Side-chain swaps in an antibody Fv designed against a glyoxalase superfamily protein

The target was a Glyoxalase/Bleomycin resistance protein/Dioxygenase superfamily protein from Pseudomonadota.

Target sequence: MRLDHINISAPIDLLLEVRDFYCSVLGLREGHRPDFARSGFWLYADDQPLVHLVESNVHFESDSPHYLDHVAFRTENLNAVVDKLESLGVSYTKTHVPGGTMRQVFFRDPAGTGIEVNSNQ

Starting Fv, numbered sequentially along each chain: VH: EVQLVQSGAEVKEPGSSVKVSCKASGGIFNFFPISWVRQAPGQGLEWMGVIIISDGRTNYAQKFQGRVTITADESTTTVYMELSSLRSDDTALYYCARRGYIVWIGNERRRKPDPWGQGTLVTVSS VL: AIRMTQSPSSLSASVGDRVTITCRASQSIGRKLNWYQQKPGKAPKVLIYGASKLQSGVPSRFSGSGSGTDFTLTISRLQPEDFATYYCQQSSSLSYSFGGGTKVEIK

In silico complex, binder last:
């Protein structure tokens, strides 16, 4: 069993904002997506569609944290992520994993989803 | 901050075309869509169309479909709007505007203000 | 395309008055509605986004409400600088259509 992807559903205007955020901040790329009935995008890392975006008008919008607190991504260039967050004016928290060298950055995407990006340096 | 600077006023004859430029500076150019909005003298705001710069897609208001073309040039960070087959009721102030985007400051959702160009007056003489 | 119907087209009011402007969408847009203020000779500026969320720097006397098809902008105590034209705009689709505008004039 391994994680295949995450799916984010939002109205089209917010969905485009989410797409542009993940592509700019995380370096994901829009790629091939099968012709589903609902509009959407697949965002790729290393030829893997890690993030699926689907248009939906029925999802609940909330600013409050949910039990699913965040999703995490690994990068080889954490400084590039931080530079993008700063250029967009997005607040973030830097931490590290206790007892190791792994650095972590925590922030929220435009839909309010918690994101961690981490690196071993 | 993103700034949008538009080309100067134009006087055009009926049946001709006009191409208005909108140069973006600051920020990330292909981040979020850019719309064109016009305002005839004494009238309301009229949305004309949008370009999604990141993938080049456009969507036009039905009223302008077939007459308007919106393009982007990433090398010069400039968006263009071309309106063809001009007529006197196309006399208006033409704006480019970039949609503001959502950022999170701690646990607070905020939206950046929409940057608008200064407007380009296009006069179609009769 | 989503048509936005805004009313009234104009109104006269005195400083201190409570002003209410309405906007109706031709189909449900959820809460994807913005309110703009435009003063003569100026580009519009956003006051309210997401139907009810106040843009940073906008005075708290401005408020928005509604969801689905019916939306309201309220100015609780009109100030001299609030005499302007107000527009609603839907952002539920990539057509971004505007309402016809409401001119608020001094009585």
């Amino acid at each position: 069993m391994r994680l295949d992807h995450i799916n984010i559903s939002a109205p089209i205007d917010l969905l485009l904002e989410v797409r542009d955020f993940y592509c700019s901040v995380l370096g994901l790329r829009e790629g091939h997506r099968p012709d589903f009935a609902r509009s959407g995008f697949w965002l790729y890392a290393d030829d893997q569609p890690l993030v699926h975006l689907v248009e939906s008008n029925v999802h609940f919008e909330s600013d409050s944290p949910h039990y699913l607190d965040h999703v995490a991504f690994r990068t080889e260039n954490l400084n590039a992520v931080v530079d993008k967050l700063e250029s967009l004016g997005v607040s973030y928290t830097k931490t590290h994993v206790p007892g190791g060298t792994m650095r972590q950055v925590f922030f929220r995407d435009p839909a309010g989803t918690g994101i961690e990006v981490n690196s071993n340096q | 901050e993103v700034q949008l600077v538009q080309s100067g006023a134009e006087v055009k004859e009926p049946g001709s075309s006009v191409k208005v430029s909108c140069k973006a500076s600051g920020g990330i150019f292909n981040f979020f869509p850019i719309s064109w909005v016009r305002q005839a003298p004494g009238q309301g705001l009229e949305w004309m169309g949008v370009i999604i710069i990141s993938d080049g897609r456009t969507n036009y208001a039905q009223k302008f479909q077939g007459r308007v073309t919106i393009t982007a040039d990433e090398s010069t960070t400039t968006v263009y709007m071309e309106l063809s087959s001009l007529r006197s009721d196309d006399t208006a102030l033409y704006y480019c505007a970039r949609r503001g985007y959502i950022v999170w400051i701690g646990n607070e959702r905020r939206r950046k203000p929409d940057p608008w160009g200064q407007g380009t007056l296009v006069t179609v003489s009769s | 395309a989503i048509r936005m119907t805004q009313s009234p087209s104009s109104l006269s009011a005195s400083v201190g008055d409570r002003v209410t402007i309405t906007c109706r969408a031709s189909q449900s847009i959820g809460r994807k509605l913005n309110w703009y203020q435009q003063k003569p000779g100026k580009a519009p500026k956003v006051l309210i986004y997401g139907a009810s969320k106040l843009q940073s720097g906008v005075p708290s006397r401005f408020s928005g409400s509604g969801s689905g098809t019916d939306f309201t902008l309220t100015i609780s105590r009109l100030q001299p600088e609030d005499f302007a034209t107000y527009y609603c705009q839907q952002s539920s689709s990539l057509s971004y259509s505007f309402g016809g505008g409401t001119k608020v004039e001094i009585k």

All structures and binding effects here were computed, and however reasonable they look, none was measured.

The first step, VH F32T in CDR-H1, was predicted to strengthen binding over the starting design. Phenylalanine had rested against target E17 and made a backbone hydrogen bond to target D20, whereas threonine kept no lasting contact. VH S54 and D55 also lost polar bonds, while VH I28, VH W104 and VL K32 gained packing. These mixed changes offered no clear explanation. The variant became the reference.

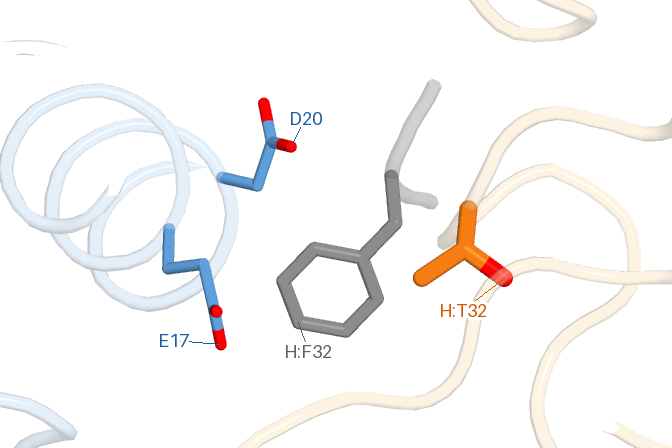
VH F32T near target E17 and D20, with the old side chain gray, the new one orange and target residues blue. Only one of the repeated predictions is pictured each time, with dashes for its possible hydrogen bonds; the description keeps to bonds found in a majority of the models.

Next door, VH P33R was also predicted to strengthen binding. Proline had not engaged the target, but arginine formed a salt bridge with target D13 and a hydrogen bond to its backbone. A long, positive side chain probably suited this acidic helix. The bonds from VH S54 and D55 to target R19 and D20 returned as well. The reference now carried VH F32T/P33R.

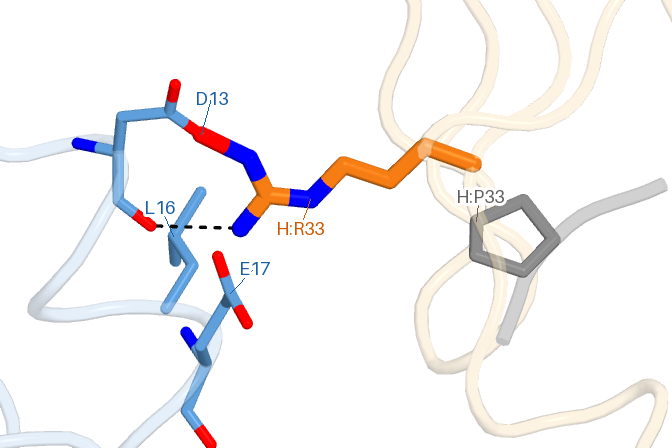
VH P33R with target D13, L16 and E17.

In CDR-H3, VH Y101K was predicted to weaken binding. Tyrosine had lain against target L88 and hydrogen-bonded to its backbone. Lysine instead paired with target E17, and VH F31 lost its hold on target F21 and L88. The new salt bridge apparently did not make up for the disturbed hydrophobic packing, and the swap was dropped.

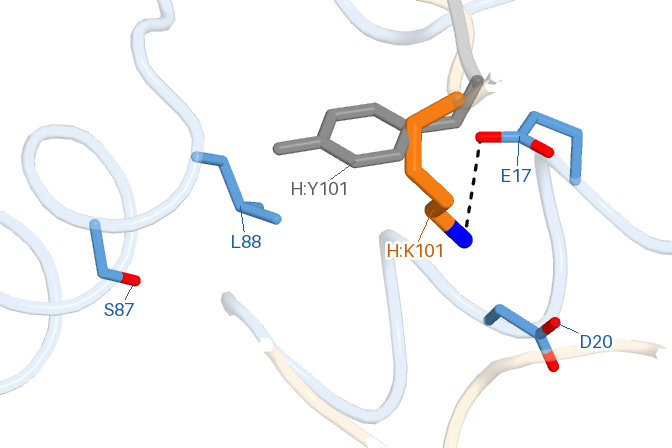
VH Y101K with target E17, D20, S87 and L88.

For VH I102L, also in CDR-H3, the prediction was stronger binding. Like isoleucine, leucine touched target E17 and P110 and made a backbone hydrogen bond to E17. The differences lay elsewhere: VH R99 gained a salt bridge with target E17 and VH R109 gained contacts with target D63 and P110, although VH W104 and N107 lost hydrogen bonds. Moving the side chain's branch point may have let the loop settle better. The swap joined the reference.

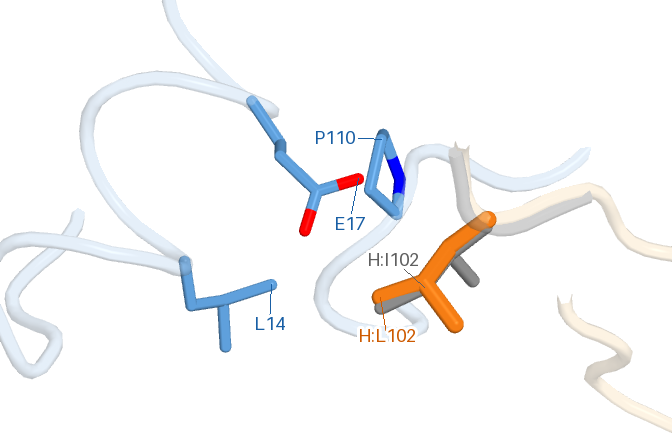
VH I102L with target L14, E17 and P110.

VH F31I, in CDR-H1, left predicted binding about the same. The aromatic ring had covered target D20, F21, S24 and L88, while isoleucine reached only D20 and L88. A smaller hydrophobic group seemed sufficient here, but with no gain the reference kept phenylalanine.

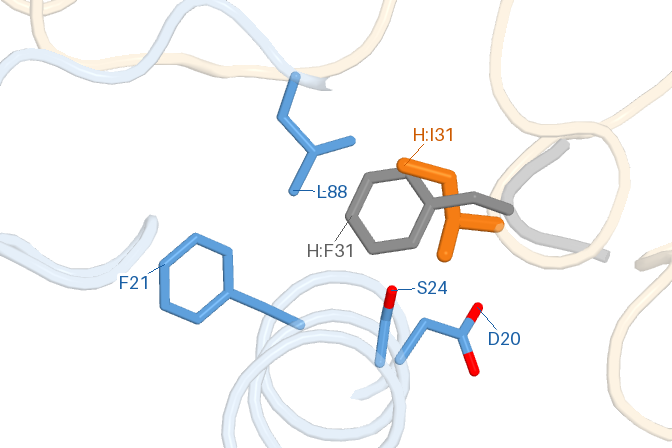
VH F31I with target D20, F21, S24 and L88.

The CDR-H3 swap VH W104N was predicted to weaken binding greatly. Tryptophan had spread across target D63, R108 and G112, with a hydrogen bond to the backbone of target D109 and a main-chain bond to target S91. Asparagine preserved both bonds and added one to the R108 backbone, but its packing shrank to R108 alone. Hydrogen bonds apparently could not replace the broad ring, so tryptophan stayed.

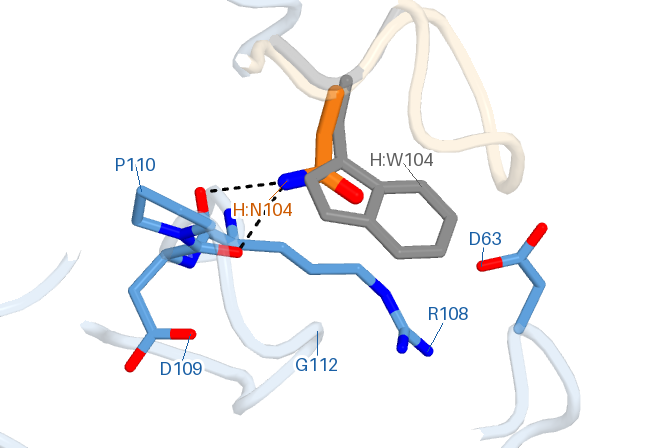
VH W104N with target D63, R108, D109, P110 and G112.

With VH R57K in CDR-H2, predicted binding was essentially unchanged. Arginine had sat near the like charge of target R19, and lysine made no persistent contact. Any relief from repulsion may have been small, or offset by the loss of the bridge between VH R99 and target E17. The swap was not kept.

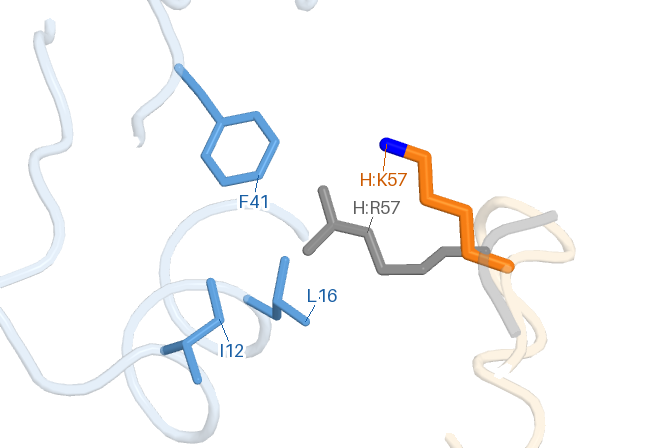
VH R57K with target I12, L16 and F41.

VH W104I was predicted to weaken binding sharply. Isoleucine retained the main-chain bond to target S91 and contact with R108, but gave up target D63, D109 and G112. VH L102 and R109 lost contacts too. Since both a polar and an aliphatic replacement fell far short, the size and flat shape of tryptophan probably mattered more than hydrophobicity alone. The reference stood.

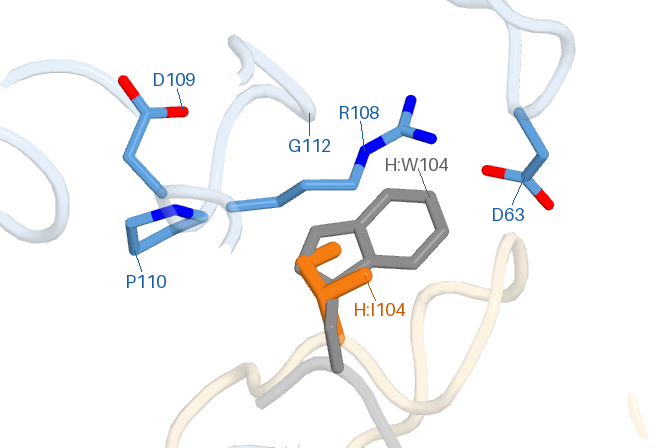
VH W104I with target D63, R108, D109, P110 and G112.

In CDR-L3, VL S91P was predicted to weaken binding and was discarded. Serine had only grazed target D13, and proline lost even that. More tellingly, VL L94 left target L16, and VH R99 and R109 lost contacts. Proline restricts the backbone and lacks an amide hydrogen, so it may have unsettled the neighboring loops.

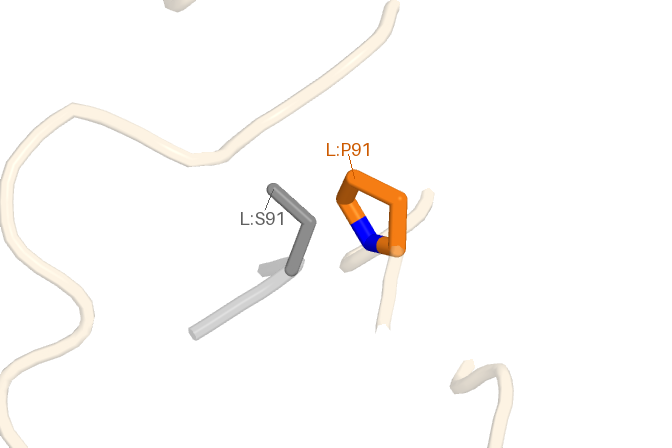
VL S91P, with no target residue near enough to be drawn.

Weaker binding was also predicted for VH V103Q in CDR-H3. Valine had nestled against target V90. Glutamine traded this for hydrogen bonds to the backbone of target L88 and G89, and VH R99 lost its bridge to target E17. Because a polar group must shed water to form such bonds, the nonpolar pairing was probably worth more. Valine was retained.

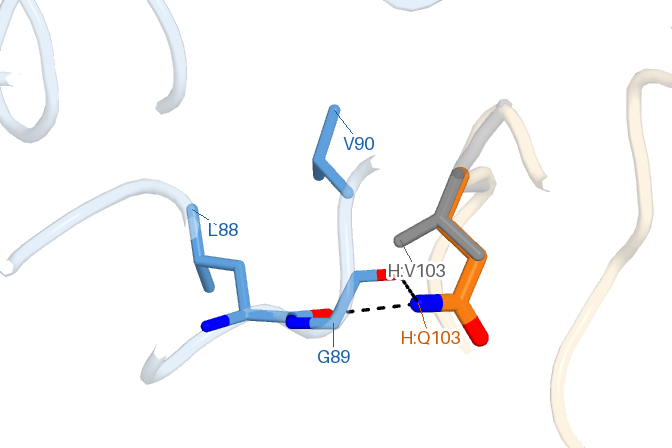
VH V103Q with target L88, G89 and V90.

VH Y101N made little difference to predicted binding. Asparagine merely brushed target L88, giving up the tyrosine's packing and hydrogen bond, and VH R99 and L102 lost bonds to target E17. The contacts did not explain this tolerance. The ring was evidently dispensable, so the earlier cost of lysine more likely came from its charge or its effect on VH F31, which here still touched target F21 and L88. The reference kept tyrosine.

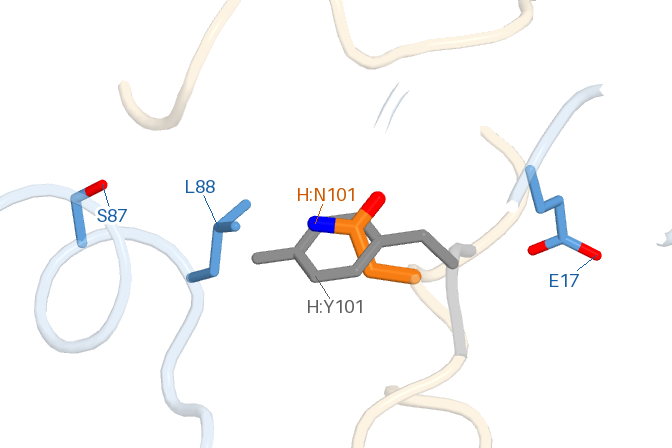
VH Y101N with target E17, S87 and L88.

VH L102F was predicted to weaken binding substantially. Phenylalanine kept the leucine's contacts with target E17 and P110 and reached target L14 as well, but VH R99 and R111 both lost their salt bridges to E17. The ring may have been too bulky for a site that accommodated isoleucine and leucine, disrupting the charge pairs around it. Leucine remained.

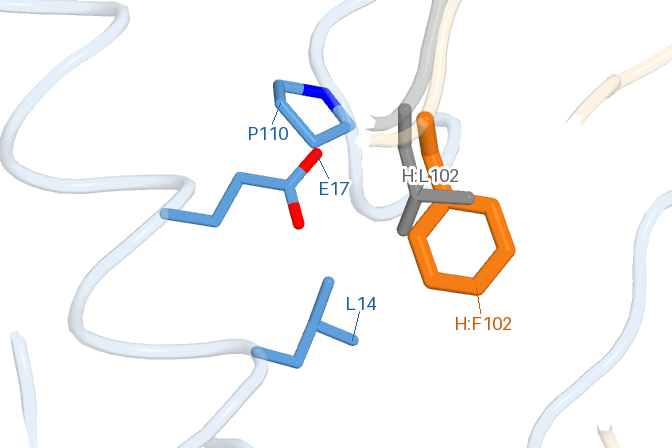
VH L102F with target L14, E17 and P110.

Further along CDR-H3, VH R109P brought a large predicted weakening. Arginine had formed salt bridges with target E61 and D63, lain against D63 and hydrogen-bonded to the backbone of target P110. Proline kept only the packing with D63. Leaving this acidic loop without the arginine's charge was a likely cause, though backbone stiffening could have contributed. The swap was set aside.

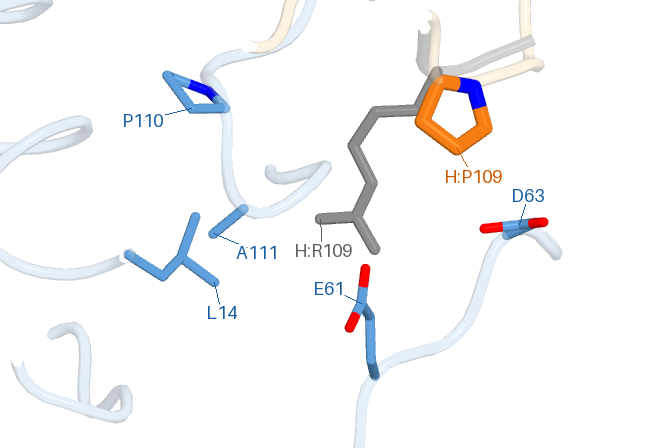
VH R109P with target L14, E61, D63, P110 and A111.

In CDR-H2, VH S54V was predicted to make binding much weaker. Serine had hydrogen-bonded to target R19 and D20, whereas valine only skimmed those residues and C23. VH R33 gained a bridge to target D20, but VH D55 came near the like charge of target E30. A branched, nonpolar group probably fitted poorly beside these charged residues. Lost bonds alone may not explain the result, since the first step had shed them and still improved. Serine stayed.

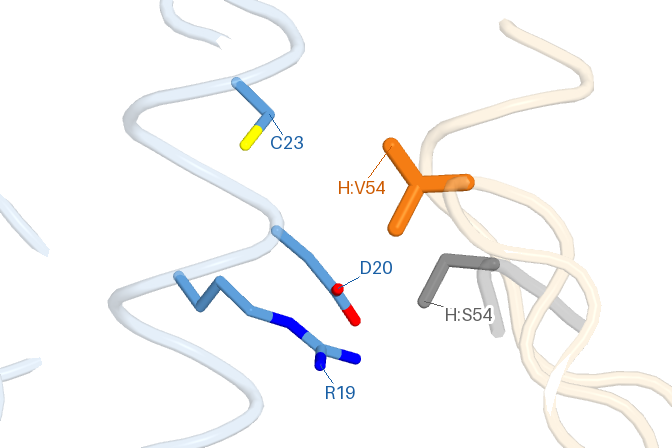
VH S54V with target R19, D20 and C23.

VH R109S was predicted to weaken binding severely and was not adopted. Serine replaced the arginine's contacts with a hydrogen bond to target R108. The whole Fv shifted, and VH I28, R99 and L102 lost contacts. As serine imposes none of proline's rigidity, the two results together pointed to the arginine's charge and reach as an anchor.

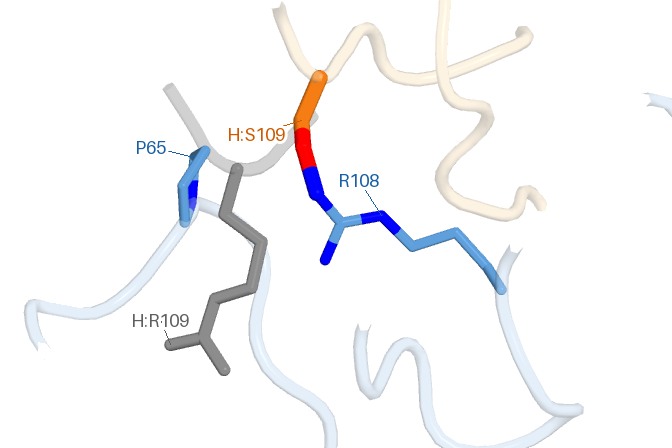
VH R109S with target P65 and R108, the old binder superimposed on the new pose.

VL S91H had no appreciable effect on predicted binding. Histidine, like serine, made only glancing contact with target D13. Tolerance of this larger side chain supported the idea that proline had acted through the backbone. The reference was unchanged.

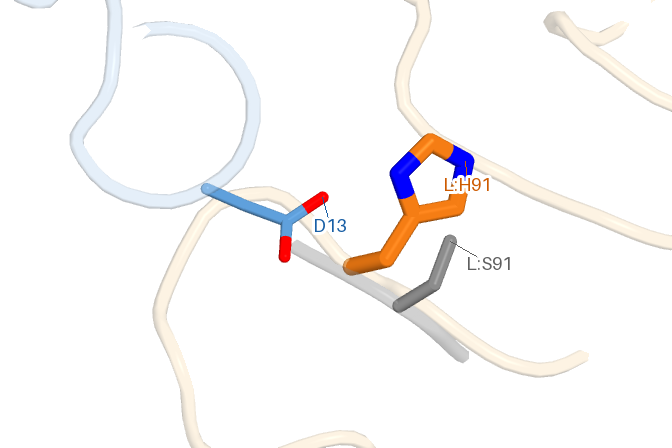
VL S91H with target D13.

The best design overall was VH F32T/P33R/I102L with the original VL. It had a confidently modelled interface and was predicted to bind far more strongly than the start.

Final sequence: VH: EVQLVQSGAEVKEPGSSVKVSCKASGGIFNFTRISWVRQAPGQGLEWMGVIIISDGRTNYAQKFQGRVTITADESTTTVYMELSSLRSDDTALYYCARRGYLVWIGNERRRKPDPWGQGTLVTVSS VL: AIRMTQSPSSLSASVGDRVTITCRASQSIGRKLNWYQQKPGKAPKVLIYGASKLQSGVPSRFSGSGSGTDFTLTISRLQPEDFATYYCQQSSSLSYSFGGGTKVEIK

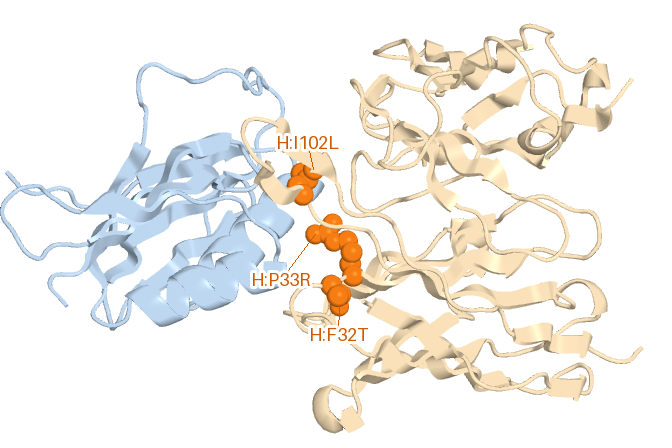
The final complex, with the target pale blue, the binder pale orange and the side chains that differ from the start as orange spheres.

Against this target, the predictions favored positive side chains placed at particular acidic sites: VH R33 at target D13, and VH R109 at target E61 and D63. They favored a broad aromatic ring at VH W104 across target D63, R108 and G112, and a small hydrogen-bonding group at VH S54 beside target R19 and D20. Modest aliphatic side chains suited the sites between, with VH L102 against target E17 and P110 and VH V103 against target V90. Threonine was preferred to phenylalanine at VH 32, while VH 31, 57 and 101 and VL 91 each tolerated a swap.

The predictions argued against shrinking VH W104, removing the arginine at VH 109, or placing a ring at VH 102 or valine at VH 54. Less strongly, they disfavored lysine at VH 101, glutamine at VH 103 and proline at VL 91. A new salt bridge or hydrogen bond tended not to pay when it displaced good packing.